# Mutations in a minibinder against arsenate reductase

The target was arsenate reductase.

Target sequence: MSEFPITIFHNPACGTSRNTVAMVRAAGYEPEVVEYLQAGWTKPQLQELLAAMGATPRDILRGKGTPAAELGLLEPHVGDDAILDAMVAHPILVNRPIVVTPKGVKLSRPSEAVLDLLDRKPDSFTKEDGEVVRLA

Starting binder sequence: SRPMTLKEFEEKYEYLIAIAFELIRKYPVSEEDKKFINDMANEIVERLEAIARIKSPKEKQKAIDELGKVHEEKRAKFMALKKKREELAAQ

A model of the two together, with the target as the first chain:
């Protein structure tokens, strides 16, 4: 039974997502990793995450590298429900990674933003590209 | 032409992975086709993770170039599978 449950909605093709998982493990946790491109999203699931984040669908909508522009989602008049329906149909539209802990829910971009959701930090952390994360 | 960065490759492969799993959710596919898609996704991720840890810029670029060739082979097989499933669904 985990005393501090962590779920990471993970995209393994994304360096930020991989660094976030690695940083959480370096801090001494073993997160539940959900590969959402494979599992998909449900609308209630996204609504619950967004409510916990205090965010709108547009706040986590990806543009570049996704069908967002092609689907007309980047237009400012497009409402939340239309964006949510598109995210269910096209999971790639949701930005990543999303991290859930007892301290809250956050889009962990940059990867070190996850540290705000943890009770402990690693002594040090070096990202895949060699960037050293300052923990002071 | 300018060599592609690792981040540009990550975006290219992310899209391929995304449309592959969308296909599985949209159409009935055989267990063999599901295995191909899962194996493709796992191989691409493993290669990206390995490349991300290469420190030598020259060796890193060589590995990116080699992954590009593997990617095109996998993508072509997937696109053929996708076309076949879409044609069957239209019958």
């Amino acid at each position: 039974m985990s005393e501090f449950p962590i779920t990471i909605f993970h995209n393994p093709a994304c360096g930020t997502s991989r660094n976030t998982v690695a940083m959480v493990r370096a801090a001494g946790y073993e997160p539940e990793v959900v590969e959402y491109l494979q599992a998909g999203w449900t609308k209630p699931q996204l609504q619950e995450l967004l409510a916990a984040m205090g965010a709108t669908p547009r706040d986590i909508l990806r543009g570049k590298g996704t069908p967002a522009a092609e689907l007309g989602l980047l237009e400012p008049h497009v409402g939340d429900d239309a964006i949510l329906d598109a995210m269910v149909a096209h999971p790639i539209l949701v930005n990543r990674p999303i991290v859930v802990t007892p301290k809250g829910v956050k889009l962990s971009r940059p990867s070190e933003a996850v540290l705000d959701l943890l009770d402990r930090k690693p002594d040090s952390f070096t990202k895949e590209d060699g960037e050293v994360v300052r923990l002071a | 032409s300018r060599p592609m960065t690792l981040k540009e490759f990550e975006e290219k492969y992310e899209y391929l992975i995304a449309i592959a799993f969308e296909l599985i959710r949209k159409y009935p596919v055989s267990e063999e086709d599901k295995k191909f898609i899962n194996d493709m996704a796992n191989e691409i991720v493993e290669r990206l993770e390995a490349i991300a840890r290469i420190k030598s810029p020259k060796e890193k670029q060589k590995a990116i170039d080699e992954l590009g060739k593997v990617h095109e082979e996998k993508r072509a097989k997937f696109m053929a599978l996708k076309k076949k499933r879409e044609e069957l669904a239209a019958q």

All structures and outcomes described here were predicted computationally, and none was tested by experiment.

## Trial 1: E22→F

E22→F, in helix 1 of the binder, was computed to be strongly unfavorable relative to the starting design, which served as the first template. The glutamate had hydrogen-bonded to target H90, whereas phenylalanine only grazed target A89 and H90. The bulky ring probably fitted poorly, giving up a polar contact without gaining useful packing. The template was retained.

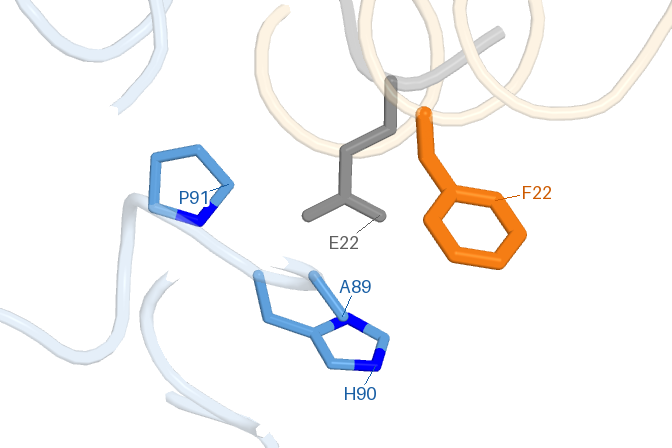
Binder E22→F beside target A89, H90 and P91, with the old side chain gray, the new one orange and target residues blue. Throughout, dashed lines are the polar contacts of just the one model drawn; only those that persist from model to model count as bonds in the text.

## Trial 2: E14→Q and A52→H

E14→Q in helix 1, paired with A52→H in helix 2, was expected to hurt. Glutamine hydrogen-bonded to target N11, R62 and the A13 backbone, but lacked the glutamate's salt bridges to target R62 and R96. Binder position 52 exchanged packing against target E128 for packing and a hydrogen bond with target R18. The lost charge was a plausible cause, although neither mutation was tested alone. Neither was kept.

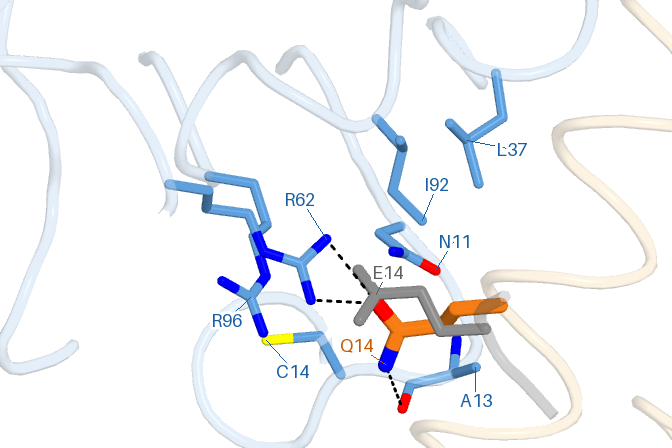
Binder E14→Q among target N11, A13, R62 and R96.

## Trial 3: V45→M and F78→V

Together, V45→M in helix 2 and F78→V in helix 3 were computed to be favorable, and both entered the template. Methionine rested against target P12 as valine had, while binder position 78 made no persistent target contact in either form. Binder A52 lost its packing with target E128. These contacts did not explain the gain.

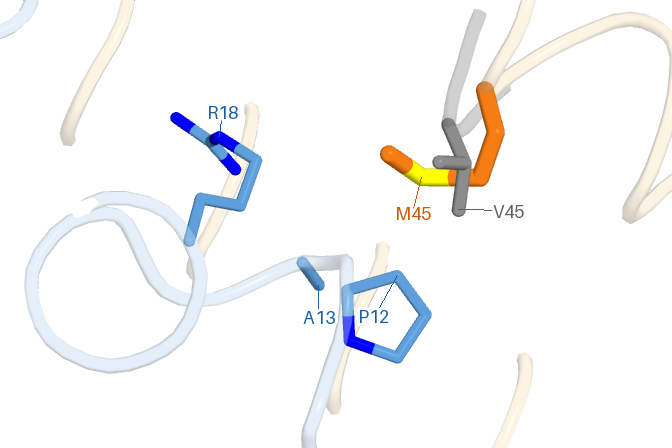
Binder V45→M near target P12, A13 and R18.

## Trial 4: Y15→V and F21→K

The helix 1 mutations Y15→V and F21→K were expected to hurt greatly and were discarded. In the template, binder F21 lay against target L37 and Q38, and binder Y15 brushed target G65, P67 and I92. The variant could not be placed reliably on the target. Removing two aromatic rings may have left too little packing surface, but their separate contributions were unresolved.

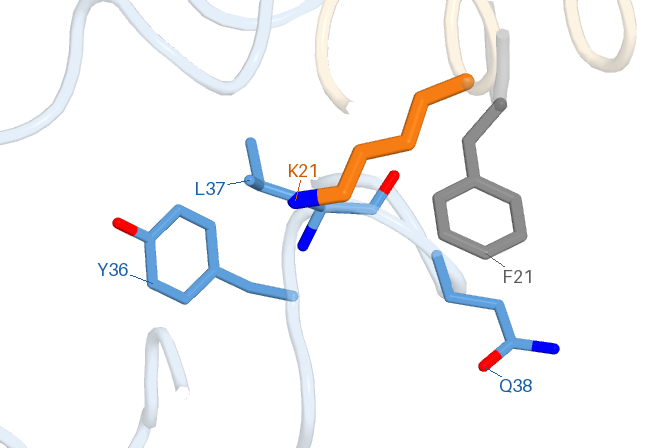
Binder F21→K overlaid on the template pose, with target Y36, L37 and Q38.

## Trial 5: E14→W

On its own, E14→W was computed to be highly unfavorable, so the template stood. Besides bridging target R62 and R96, the glutamate had hydrogen-bonded to target N11 and packed against target N11, A13 and I92. No dependable pose emerged with tryptophan. A large, uncharged indole presumably suited neither the available space nor the two positive arginines.

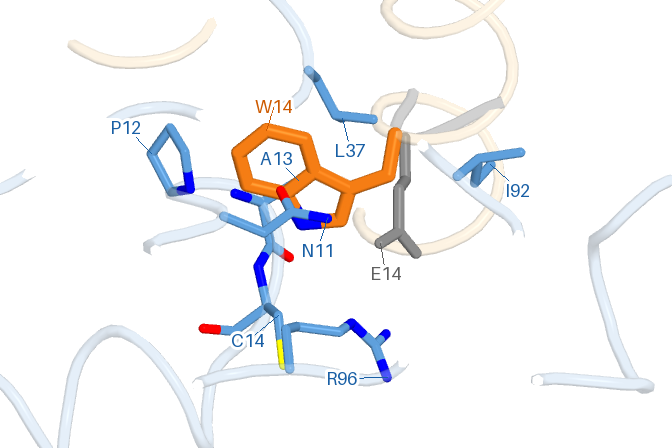
Binder E14→W overlaid on the template pose, with target N11, A13, I92 and R96.

## Trial 6: E14→T and F21→N

Combining E14→T with F21→N was expected to hurt severely, and neither was retained. The binder's placement became too uncertain to assign new contacts. Threonine is short and neutral, an unlikely partner for target R62 and R96, while asparagine offers little of the nonpolar surface that phenylalanine had presented to target L37. Either could have contributed.

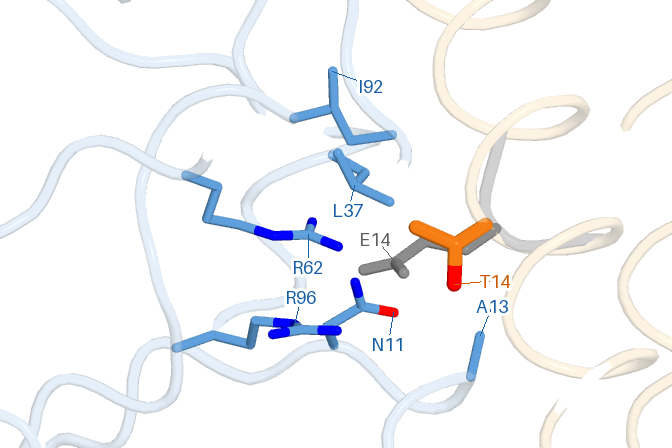
Binder E14→T superimposed on the template pose, near target N11, R62 and R96.

## Trial 7: E14→L and R25→K

E14→L and R25→K, both in helix 1, were computed to be very unfavorable and were dropped. Binder R25 had hydrogen-bonded to the backbone of target L37 and Q38 and packed against target G40 and P91. The variant had no reliable docking arrangement. Leucine cannot form salt bridges, and lysine, though still positive, may not have reproduced arginine's hydrogen-bonding geometry.

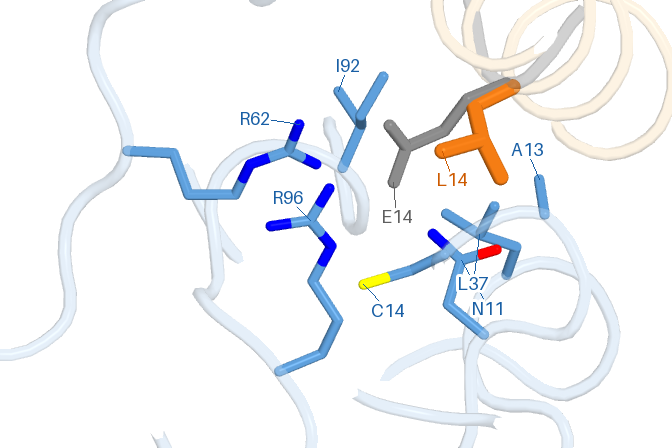
Binder E14→L placed on the template pose, among target N11, R62, I92 and R96.

## Trial 8: Y13→I and E22→I

The helix 1 pair Y13→I and E22→I was computed to be about neutral, leaving the template unchanged. Binder I13 only skimmed target A13, where tyrosine had packed. Binder E10, M45 and L48 gained packing on that alanine, while binder E14 lost it. Binder I22 gave up the hydrogen bond to target H90 but stayed against target P91, suggesting that the bond was dispensable when packing was preserved.

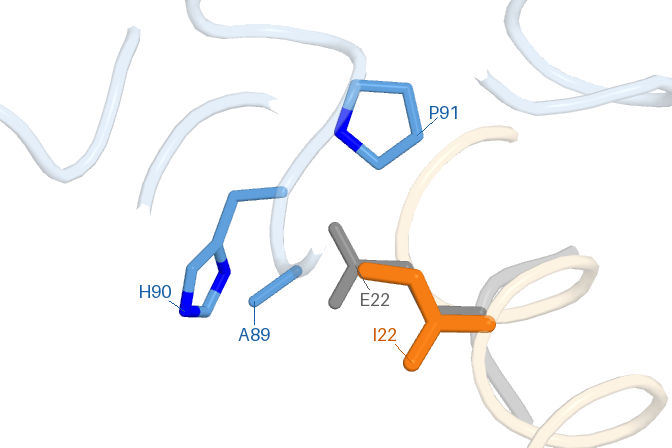
Binder E22→I beside target A89, H90 and P91.

## Trial 9: E11→P

E11→P was expected to hurt and was not adopted. The glutamate's faint contact with target K64 disappeared. Farther along helix 1, binder A18, E22 and R25 lost packing with target L37, P91 and G40, respectively, although binder E10 and A52 gained contacts. Proline lacks a backbone amide hydrogen and may have distorted the helix.

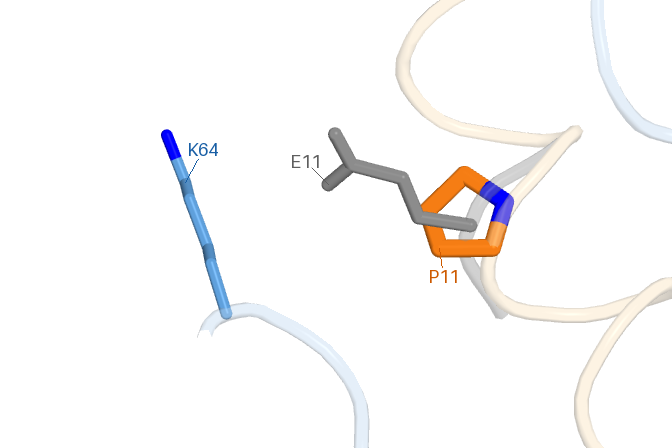
Binder E11→P next to target K64.

## Trial 10: E14→R and R25→D

The two charge reversals E14→R and R25→D were computed to be strongly unfavorable and were rejected. The binder adopted a different pose, with its R14 grazing target E70 and its D25 grazing target L71 and H90. In the original pose, arginine would probably have been repelled by target R62 and R96, and aspartate could not have donated hydrogen bonds to the target backbone.

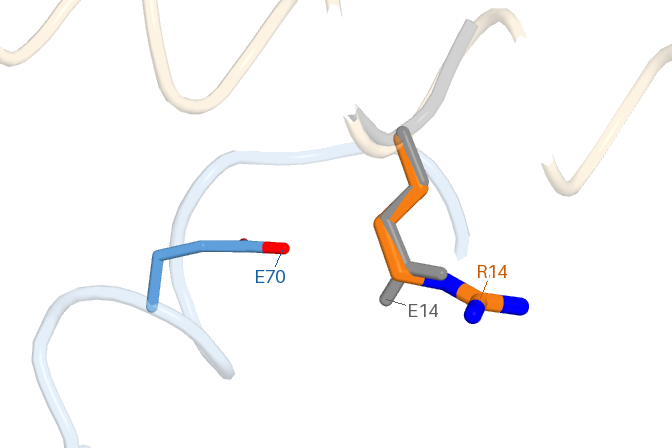
Binder E14→R near target E70, with the template overlaid on the variant's pose.

## Trial 11: E14→W and F21→N

With E14→W and F21→N, the expectation was of severe harm, and the template was kept. The modelled placement was unreliable. The pair removed both the carboxylate facing target R62 and R96 and the ring covering target L37 and Q38. Since E14→W was already very unfavorable alone, little could be learned about the asparagine.

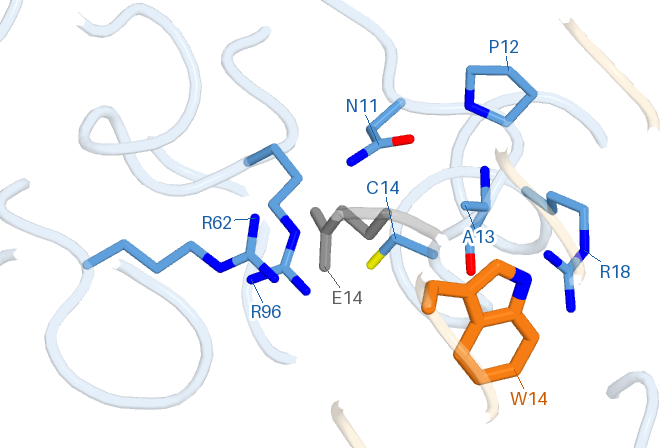
Binder E14→W with target N11, R18, R62 and R96.

## Trial 12: Y13→W and E14→W

Y13→W together with E14→W was computed to be highly unfavorable and was set aside. Both original residues had packed against target A13, and the adjacent tryptophans yielded no trustworthy pose. Replacing the glutamate could account for the outcome, leaving the effect of binder W13 unknown.

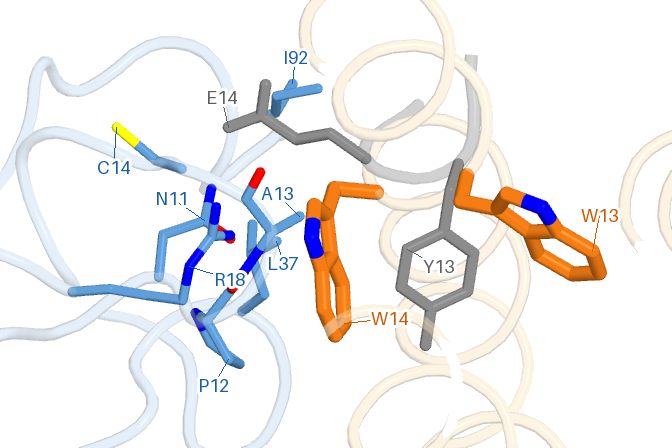
Binder Y13→W and E14→W overlaid on the template pose, near target N11, P12, A13 and R18.

## Trial 13: F9→L

F9→L in helix 1 was expected to help and was carried into the template. Neither side chain made a lasting target contact. However, binder E10 gained packing with target A13 and a hydrogen bond to the target G15 backbone, and binder Y15 settled against target I92. Binder Y13 and E14 lost packing with target A13. The benefit was probably indirect, with the smaller leucine adjusting how the helix sat.

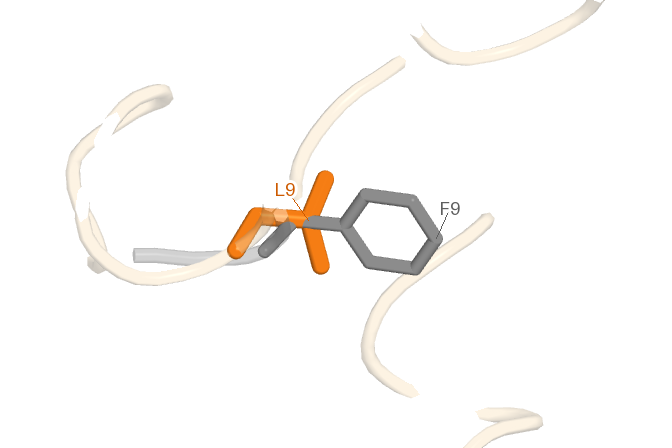
Binder F9→L, with no target residue close enough to be drawn.

## Trial 14: N38→Y and D65→E

N38→Y in helix 2 and D65→E in helix 3 were jointly computed to be unfavorable and were not kept. The asparagine had hydrogen-bonded to target Q38, which tyrosine scarcely touched, and binder R25 lost packing with target G40. Binder position 65 had no steady target contact before or after. Poor accommodation of the large ring was plausible, though an indirect effect of D65→E remained possible.

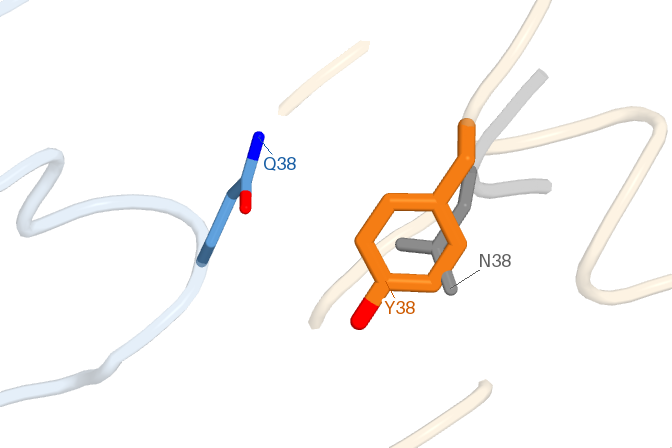
Binder N38→Y beside target Q38.

## Trial 15: N38→H

N38→H was expected to make little difference, and asparagine stayed in the template. Histidine packed against target Q38 in place of the hydrogen bond. That bond therefore seemed inessential, at least when a moderately sized side chain maintained contact.

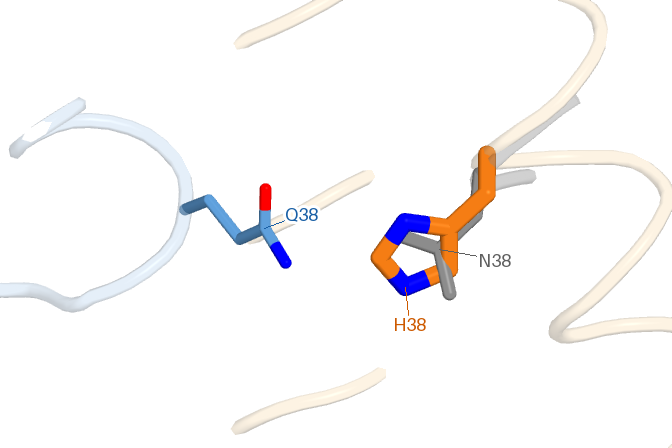
Binder N38→H beside target Q38.

## Trial 16: M45→V and R85→Y

The reversion M45→V, combined with R85→Y in helix 3, was computed to be favorable, and this variant became the template. Valine preserved the packing with target P12, and neither residue at binder position 85 engaged the target steadily. Binder E10, E14 and Y15 gained packing with target C14, A13 and P67, respectively. Binder E14 and E22 lost packing with target I92 and H90, and binder R25 lost its hydrogen bond to the target Q38 backbone. These mixed shifts gave no clear explanation, and neither mutation could be credited individually.

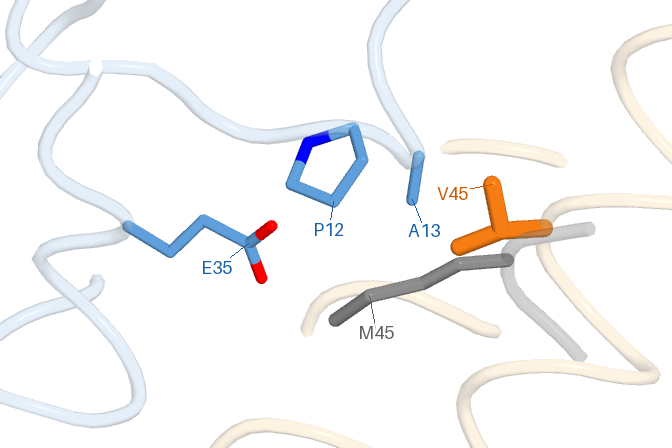
Binder M45→V near target P12, A13 and E35.

## Trial 17: A18→G

A18→G in helix 1 was computed to be roughly neutral and was not carried forward. The alanine methyl group had nestled against target L37 and I92, whereas glycine only brushed the leucine. Binder Y15 traded target I92 for T66, and binder E22 and V45 gained packing with target H90 and A13, perhaps offsetting the loss.

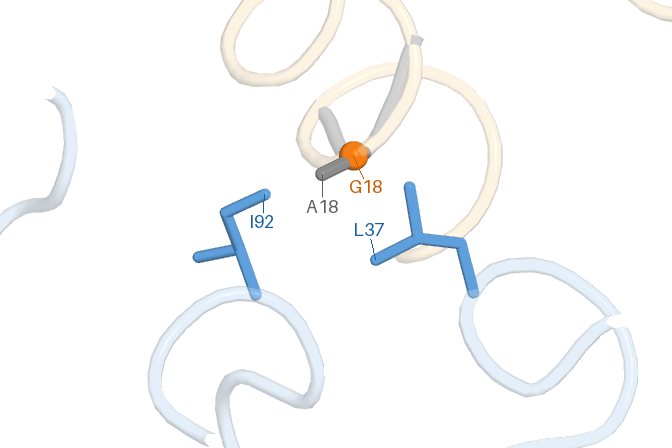
Binder A18→G facing target L37 and I92.

## Trial 18: E14→D and E49→M

E14→D, with E49→M in helix 2, was expected neither to help nor to hurt, so the template remained. Aspartate kept the hydrogen bond to target N11 and the salt bridge to target R62, and packed against target I92, but no longer bridged target R96. Methionine preserved packing with target R18 while removing a negative charge near target E128. The shorter carboxylate appeared adequate, although relief of that repulsion could have masked a cost.

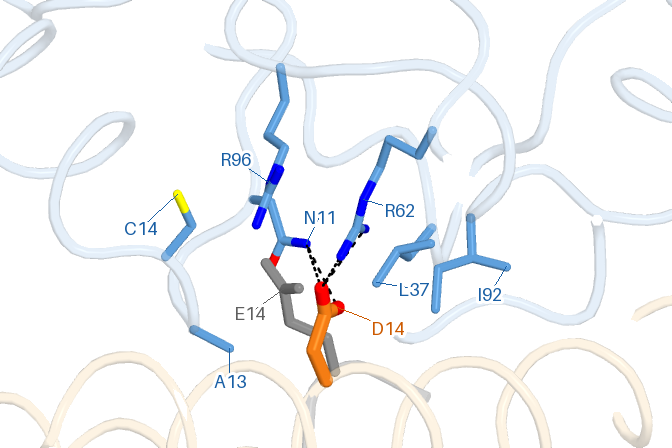
Binder E14→D among target N11, R62, I92 and R96.

## Trial 19: Y15→W and F21→K

Y15→W and F21→K were computed to be about neutral together and were not adopted. Tryptophan covered target P67 and I92 as tyrosine had. Lysine maintained packing with target L37 and Q38 and added a hydrogen bond to the latter. This tolerance suggested that Y15→V had contributed to the outcome of trial 4, although the templates differed.

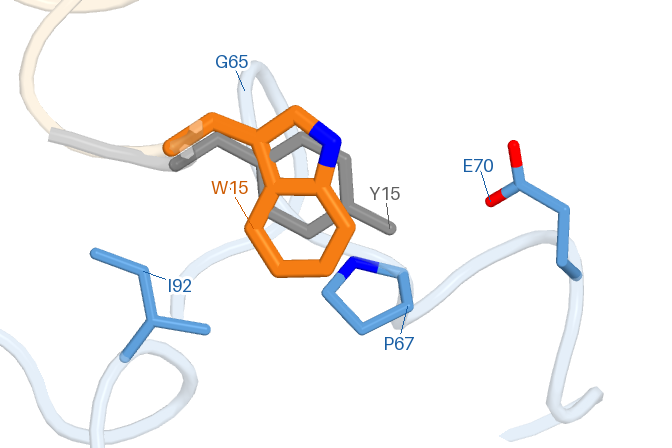
Binder Y15→W near target G65, P67, E70 and I92.

## The design carrying F9→L, F78→V and R85→Y

The best design was that of trial 16, computed to be far more favorable than the start. With valine restored at position 45, it differed by F9→L, F78→V and R85→Y, and its interface was predicted with confidence.

Final binder sequence: SRPMTLKELEEKYEYLIAIAFELIRKYPVSEEDKKFINDMANEIVERLEAIARIKSPKEKQKAIDELGKVHEEKRAKVMALKKKYEELAAQ

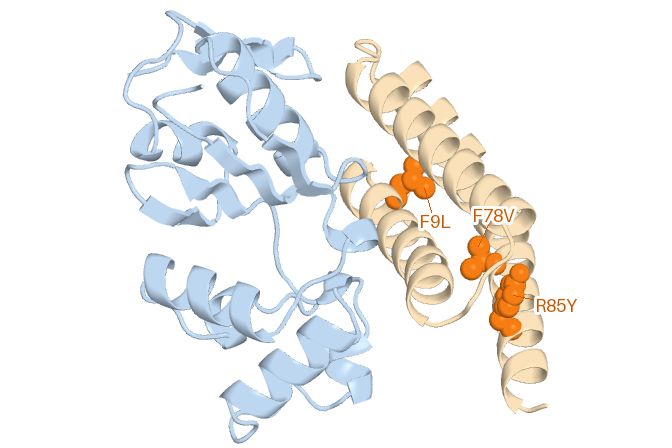
The final complex, with the target pale blue, the binder pale orange and the side chains from F9→L, F78→V and R85→Y as orange spheres.

## What the predictions favored

The predictions favored an interface carried by binder helix 1, above all by an acidic side chain at position 14 facing target N11, R62 and R96. Glutamate reached both arginines, aspartate was tolerated alongside E49→M, and every variant with a neutral or positive residue there fared worse. In the best design, binder E10 also paired with target R18, an aromatic residue at binder position 15 covered target P67 and I92, and a small one at position 18 faced target L37. Binder position 21 accepted phenylalanine or, alongside W15, lysine, both long enough to lie against target L37 and Q38.

Binder R25 packed against target P91 but was never varied alone. Helix 2 added nonpolar contacts from binder V45 and L48 to target P12 and A13. The predictions disfavored proline at binder position 11, phenylalanine at 22 and, less certainly, valine at 15 and tyrosine at 38. All three retained mutations lacked steady target contact, so the favored design preserved the contacting side chains while changing residues that may have helped to position them.